Student: A cysteine sits in a loop beside a helix at this site on the target, a GIY-YIG nuclease family protein from Bacillota.

The target sequence is: MKFYRYLYVGDTVRNPGRVKWKLKHHAGVQVYVITLAPSPDQLEIFHSAYLKQKFYRYHPPIVVGIAASHNEAVEIVIKMTQECLKTLGNCDLKEFLKRKANKR

The starting minibinder, 94 residues long, is: MSVKERLVELVAEKLSGGDLEEAQRVLRAMLRALEKHNPKPGSASPVRVILKSLEQVSGEEASETVLKFLEAFVPYMSDSLAESFIEAVKKDVS

A model of the two together, with the target as the first chain:
Amino acid sequence: MKFYRYLYVGDTVRNPGRVKWKLKHHAGVQVYVITLAPSPDQLEIFHSAYLKQKFYRYHPPIVVGIAASHNEAVEIVIKMTQECLKTLGNCDLKEFLKRKANKR
Amino acid sequence: MSVKERLVELVAEKLSGGDLEEAQRVLRAMLRALEKHNPKPGSASPVRVILKSLEQVSGEEASETVLKFLEAFVPYMSDSLAESFIEAVKKDVS
Repeated sequence: MKFYRYLYVGDTVRNPGRVKWKLKHHAGVQVYVITLAPSPDQLEIFHSAYLKQKFYRYHPPIVVGIAASHNEAVEIVIKMTQECLKTLGNCDLKEFLKRKANKR
Repeated sequence: MSVKERLVELVAEKLSGGDLEEAQRVLRAMLRALEKHNPKPGSASPVRVILKSLEQVSGEEASETVLKFLEAFVPYMSDSLAESFIEAVKKDVS
């Protein structure tokens, strides 16, 4: 699994480096992830337990955010959307994240 | 009372019971209205992300999430979009 260059981290996530390591190694960390999905929904929020499904072993997601709760994950999506509106004038989060990653 | 205040009040009333299915119906109604207003792919991305995520929470948490999301984006809405949301939310009652 890969992590977005400018990863969004919820304010109550105490040790993001440890969480990233645990996510990469399927070590049982209890967080919510925000991912770039290959689906038409563009982004998804789900609990890290879902990463144990076989689909994600063959199609590892790009994690764009980590949060300690569903509420924090929603706050991240709100923040992304506000930034997207300010910079692109729309709500196309996938395009926003692509452009942000391509800035040096 | 402004159009945006009417929208927030309407949604708060519909979600006062903490019912998950009602929260999902409200978001689906807003999603449909947003897609009509701007049919470009990805224009409704935040609404779709939030709607799908509600499967993982209680009805009370879903109701709080929908209101939080709505209140965060009211300042960015046109009155025209807010009217479309009101119309869509009222039609999904039946």

How do they meet?

Tutor: Every structure and binding effect we discuss is computed rather than measured. That cysteine, target Cys91, joins Thr81 and Leu93 around binder Pro46. The binder's third helix also covers target Leu43 and Ile45 on a strand, while its fourth lies along the target helix carrying Val74, Ile78 and Leu85. Binder lysines form salt bridges with target Asp41, Glu44 and Glu75. Each variant is compared with the parent sequence, meaning the best design so far.

Student: What does L54V/F69Q/A72L do, in the third and fourth helices?

Tutor: It is predicted to bind far worse. Binder Gln69 and Leu72 both rest against target Ile78, and Val54 only grazes target His70, while contacts with target Val77 and Leu93 are lost elsewhere. A polar amide may suit Ile78 poorly, but the three changes cannot be separated.

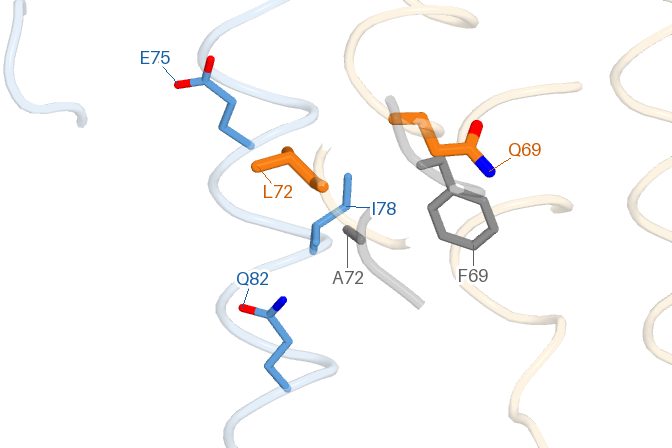
A72L and F69Q near target Glu75, Ile78 and Gln82, with old side chains gray, new ones orange and target residues blue. In every panel, a dashed line is a polar contact in that particular model; the discussion ignores those that don't recur across predictions.

Student: And F73Y, in the fourth helix?

Tutor: The change is predicted to be neutral. Binder Phe73 touches target Ile78, Thr81, Gln82 and Leu85, whereas tyrosine keeps Leu85 and reaches Cys91. One aromatic arrangement apparently substitutes for another.

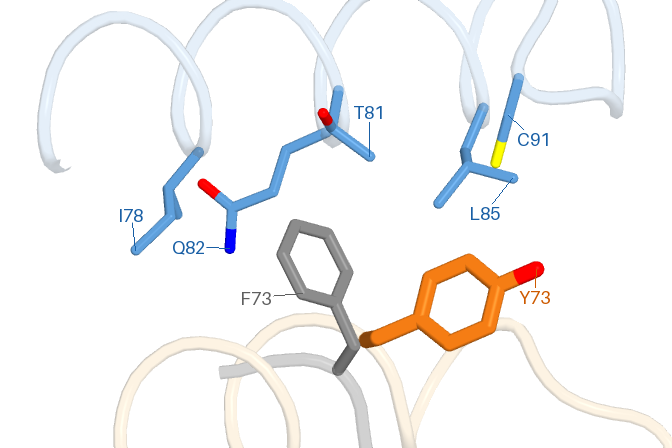
F73Y beside target Ile78, Thr81, Gln82, Leu85 and Cys91.

Student: What about P46A, early in the third helix?

Tutor: Expected affinity stays about the same. Alanine still contacts target Thr81 and Leu93, and its backbone hydrogen-bonds to that of Cys91. Unlike proline, it has an amide hydrogen to offer. Binder Ser53 loses its bond to target His70, however, which may offset the gain.

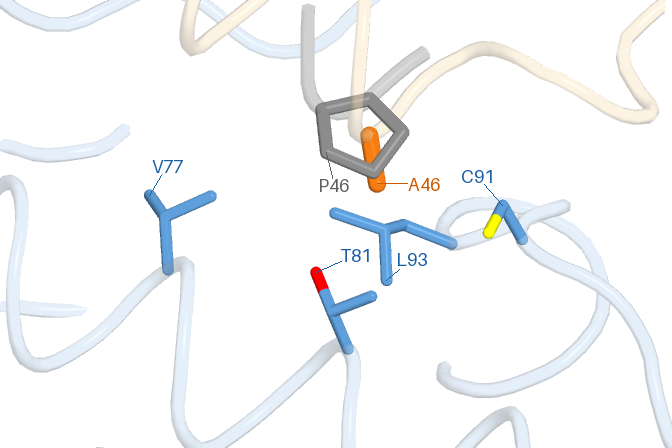
P46A among target Val77, Thr81, Cys91 and Leu93.

Student: How does L54F/F69Y/F73R fare?

Tutor: The modelled interface deteriorates. Binder Arg73 retains only target Leu85 of the phenylalanine's partners, Tyr69 merely brushes target Ile78, and Phe54 finds no lasting contact. Replacing an aromatic ring with a charge on this largely nonpolar surface may contribute.

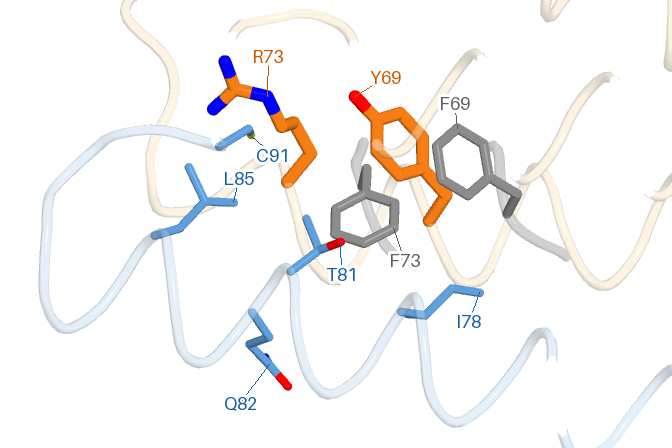
F73R and F69Y near target Ile78, Gln82 and Leu85.

Student: Does K68R, in the fourth helix, make a difference?

Tutor: It is predicted to bind about as well as the parent sequence. Arginine preserves the salt bridge to target Glu75 and the hydrogen bond to Asn71, though not the packing against Ile78. Either positive side chain seems adequate here.

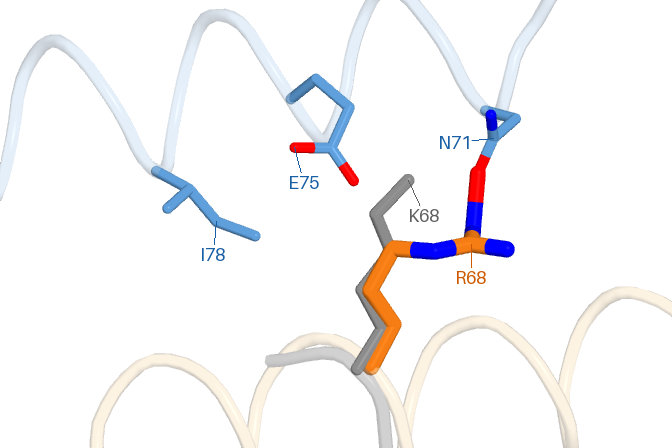
K68R with target Asn71, Glu75 and Ile78.

Student: What happens with G42A/L54F/T65S?

Tutor: This variant is expected to reduce affinity. Binder Ala42, in the loop before the third helix, gains contact with target Asp92, Phe54 meets target His70, and Ser65 stays on target Val74. Hydrogen bonds to target Ile45 and Asn71 disappear elsewhere, perhaps outweighing the added packing.

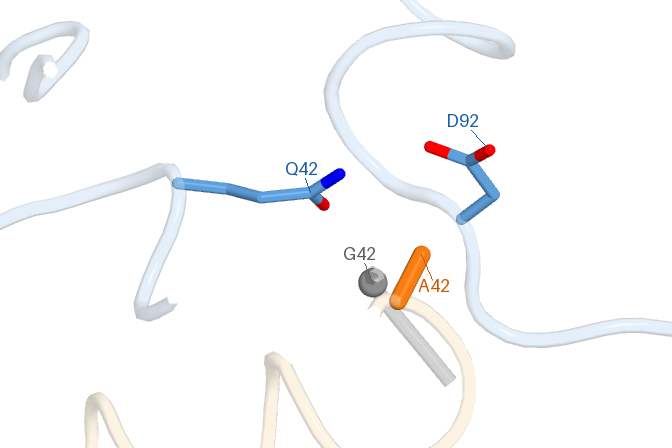
G42A beside target Gln42 and Asp92.

Student: And S43Y/T65Y/A72Q, across both contacting helices?

Tutor: It is predicted to be strongly deleterious. Binder Tyr65 adds hydrogen bonds to target Asn71, and Gln72 trades target Ile78 for Gln82, while Tyr43 hardly reaches target Cys91. Binder Ile50 loses target Val74 and Val77, so the bulkier side chains may disturb the hydrophobic fit.

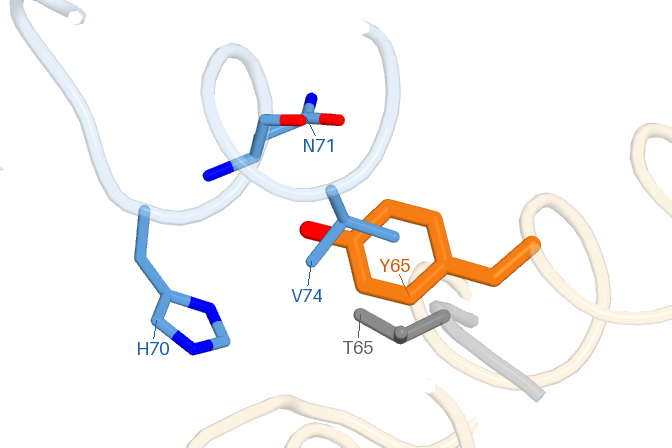
T65Y near target His70, Asn71 and Val74.

Student: What of V57Q, in the loop after the third helix?

Tutor: That change is expected to enhance affinity. Valine leans on target His70, whereas glutamine hydrogen-bonds to Asn71; a longer, polar side chain plausibly suits this polar end of the site. Other contacts shift too: binder Ser45 bonds to the backbone of target Cys91 and Val49 reaches target Val77, although Ser53 loses its bond to target His70. V57Q is carried into the parent sequence.

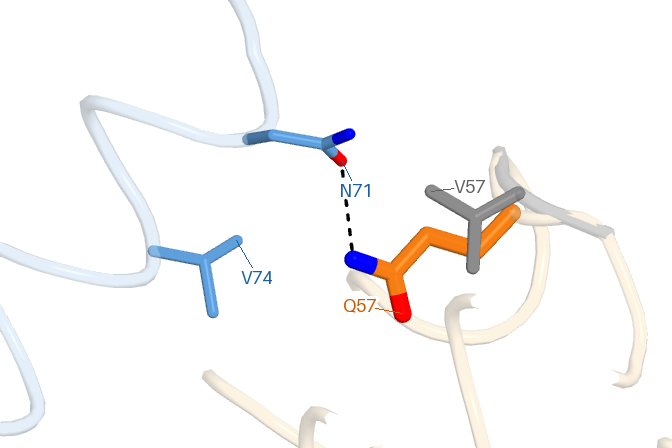
V57Q near target Asn71 and Val74, with the old binder laid onto the new pose.

Student: From there, what does S45D/R48L/K68E do?

Tutor: It is predicted to destabilize the complex. Binder Asp45 lacks serine's hydrogen bonds to target Gln42 and Cys91, and Leu48 gives up target Pro40. Binder Glu68 replaces a salt bridge with a negative charge close to target Glu75. Repulsion is a likely cost, though any of these changes could matter.

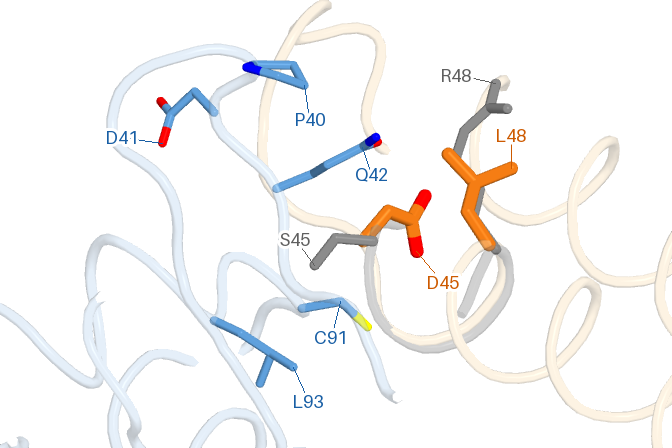
S45D and R48L near target Pro40, Asp41, Gln42 and Cys91.

Student: How about I50N/K68R/A72Y?

Tutor: The modelled interface deteriorates sharply, and the binder sits differently. Its Asn50, in the third helix, bonds to target Thr81 where isoleucine touches Val77. Binder Tyr72 moves to target Leu85 and Cys91, and Arg68 has no stable partner. Since K68R alone looks neutral in the earlier background, suspicion falls on the other two changes.

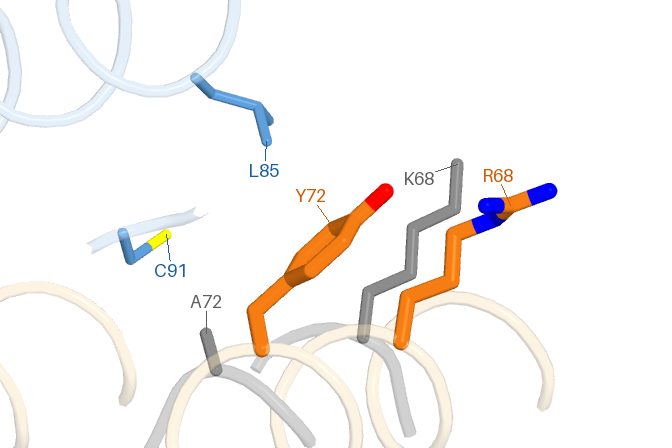
A72Y and K68R with target Leu85 and Cys91, the old binder overlaid on the new pose.

Student: And K52R, in the third helix?

Tutor: The prediction is neutral. Both side chains form a salt bridge with target Asp41, suggesting that the charge matters more than the group carrying it.

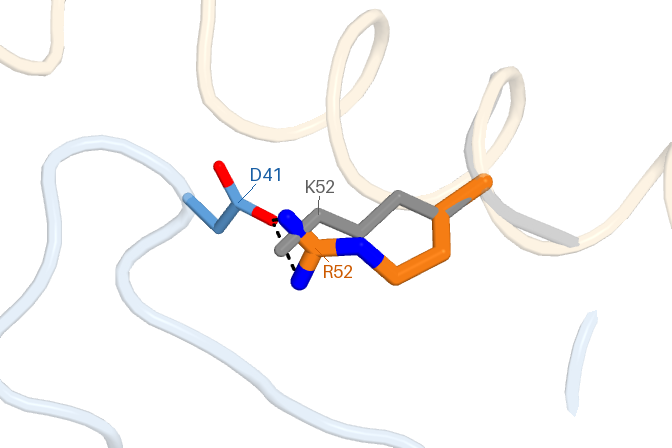
K52R beside target Asp41.

Student: What comes of S43L/E61H/F69H?

Tutor: Predicted binding is much worse. In the parent sequence, Glu61 of the fourth helix hydrogen-bonds to target Asn71, Phe69 covers target Ile78, and Ser43 skims target Cys91. The variant cannot be placed reliably, so there are no new contacts to explain the result.

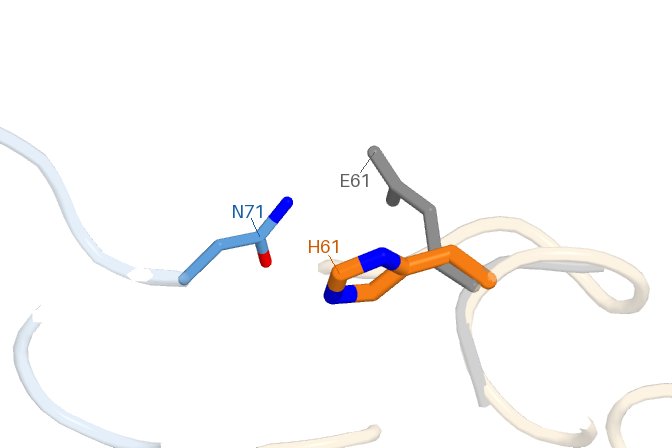
E61H near target Asn71, with the variant laid onto the earlier design's pose.

Student: What does G42K do in the binder's loop?

Tutor: It leaves expected affinity essentially unchanged. Glycine makes only glancing contacts, while lysine forms a salt bridge with target Asp92. Binder Ser45 loses its bond to target Cys91 and Ile50 leaves target Val77, so gains and losses may cancel.

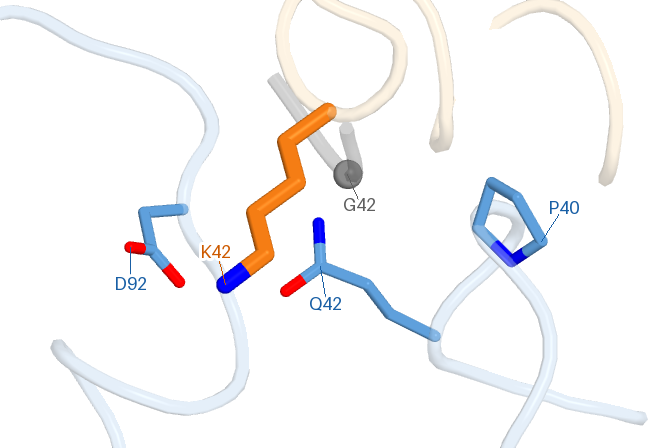
G42K near target Pro40, Gln42 and Asp92.

Student: And G42Q at the same position?

Tutor: This too is predicted to be neutral. Glutamine lies against target Asp92, with the same losses at binder Ser45 and Ile50. Reaching that aspartate from here seems to bring no net benefit.

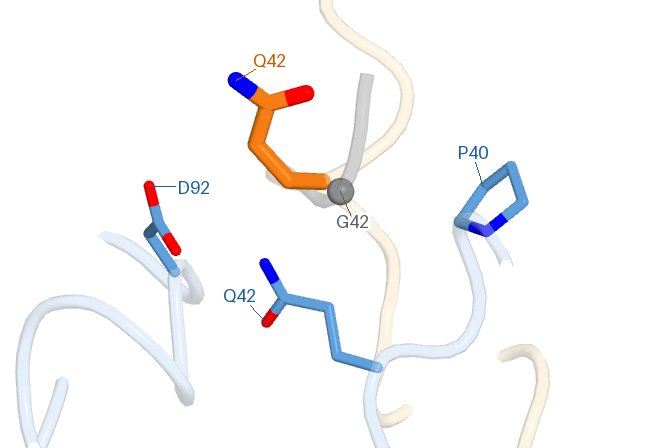
G42Q near target Pro40, Gln42 and Asp92.

Student: How does P46N compare?

Tutor: It is predicted to be deleterious. Asparagine hydrogen-bonds to target Thr81 but gives up proline's contacts with Cys91 and Leu93, and neighboring binder Ser45 loses its bonds to target Gln42 and Cys91. A polar amide probably fits this mostly nonpolar pocket poorly.

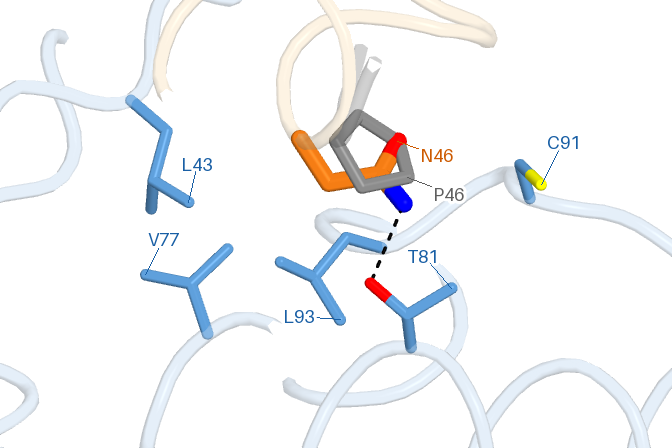
P46N among target Leu43, Val77, Thr81, Cys91 and Leu93.

Student: What about P46L?

Tutor: The complex is predicted to be about as stable as with proline. Leucine touches target Thr81 and Cys91, and binder Pro41 gains backbone bonds to target Cys91 and Asp92. These may compensate for the bond that binder Ser45 loses to that loop.

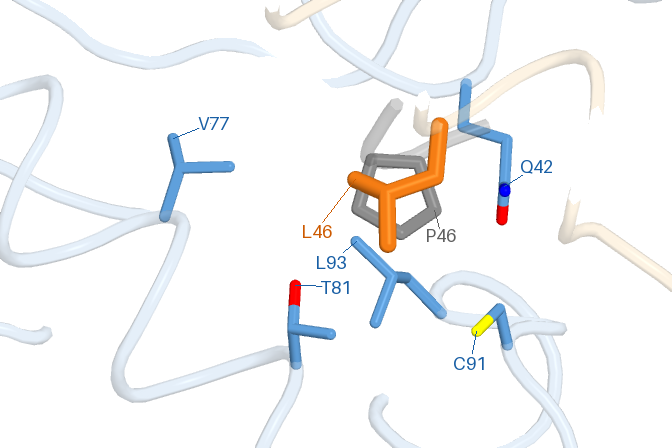
P46L among target Gln42, Val77, Thr81, Cys91 and Leu93.

Student: And F73Y, now that the parent sequence carries Gln57?

Tutor: Again the modelled interface holds level. Both rings contact target Leu85 and Cys91 in this background, and the hydroxyl adds no evident interaction.

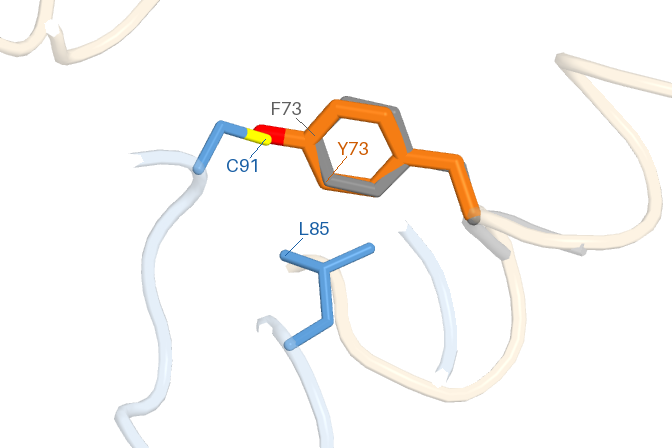
F73Y beside target Leu85 and Cys91.

Student: What is the effect of R48I/V49L/F73I?

Tutor: Affinity is expected to fall. Binder Ile48 loses target Pro40, Leu49 exchanges target Asp41 and Ile45 for Glu44, and Ile73 keeps target Leu85 but not Cys91. Binder Ser45 also loses hydrogen bonds. All three replacements are hydrophobic, which suggests that shape and reach count as well.

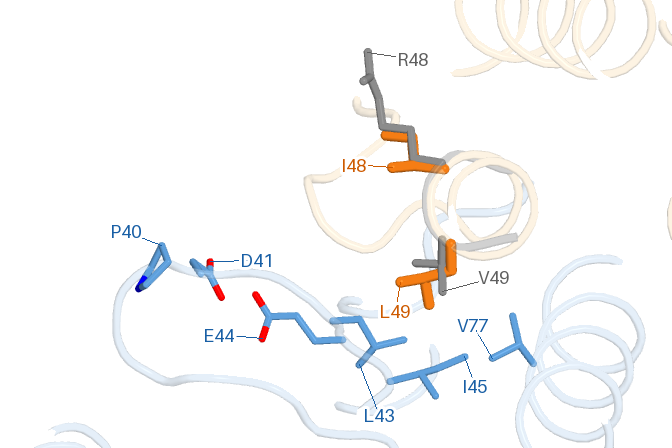
V49L and R48I near target Pro40, Asp41, Leu43, Glu44, Ile45 and Val77.

Student: And L34F/P46G/K52R?

Tutor: This variant is predicted to bind better, and it becomes the parent sequence. Binder Phe34, in the second helix, reaches target Asn90 and Cys91, where leucine has no lasting contact. Binder Gly46 trades proline's packing for a backbone bond to target Cys91, and Ser43 gains backbone bonds to target Cys91 and Asp92. Binder Arg52 keeps the salt bridge to target Asp41. Glycine may let the backbones approach while the ring covers the loop. K52R alone looks neutral, but neither of the other changes is tested alone.

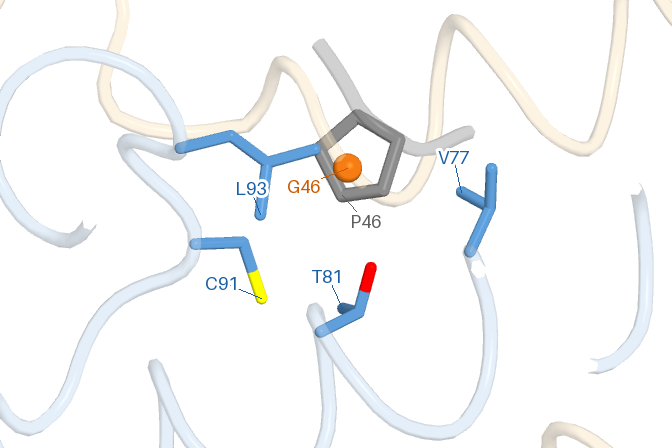
P46G among target Val77, Thr81, Cys91 and Leu93.

Student: Which design comes out best overall?

Tutor: The one carrying L34F/P46G/K52R/V57Q. It is predicted to bind far better than the starting design, with a confidently modelled interface.

Its sequence is: MSVKERLVELVAEKLSGGDLEEAQRVLRAMLRAFEKHNPKPGSASGVRVILRSLEQQSGEEASETVLKFLEAFVPYMSDSLAESFIEAVKKDVS

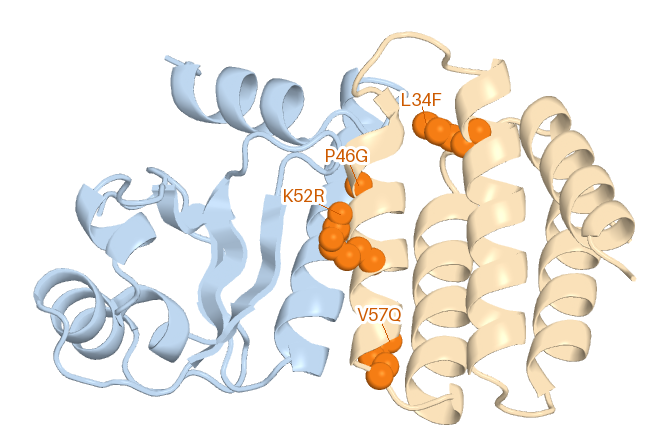
The whole final complex, with the target pale blue, the binder pale orange and side chains that differ from the start as orange spheres.

Student: So what does this target want from a binder?

Tutor: The predictions favor backbone pairing with the target's Cys91 loop, supplied by binder Ser43, Ser45 and Gly46, with Phe34 alongside. They also favor a hydrophobic center: binder Val49 and Ile50 against target Leu43, Val77 and Ile78, Phe69 on target Ile78, a small Ala72, and phenylalanine or tyrosine at binder position 73 against target Leu85 and Cys91. Around that center, they favor binder Gln57 and Glu61 as hydrogen-bond partners for target Asn71, and positive charges at binder positions 52 and 68 facing target Asp41 and Glu75. Of these features, only Gln57 has a predicted benefit isolated by a single change.

The clearest thing to avoid is asparagine at binder position 46. With less certainty, because the changes come in groups, the predictions also disfavor acidic residues at binder positions 45 and 68, polar replacements at 50 and 69, bulk at 72, and loss of the aromatic ring at 73.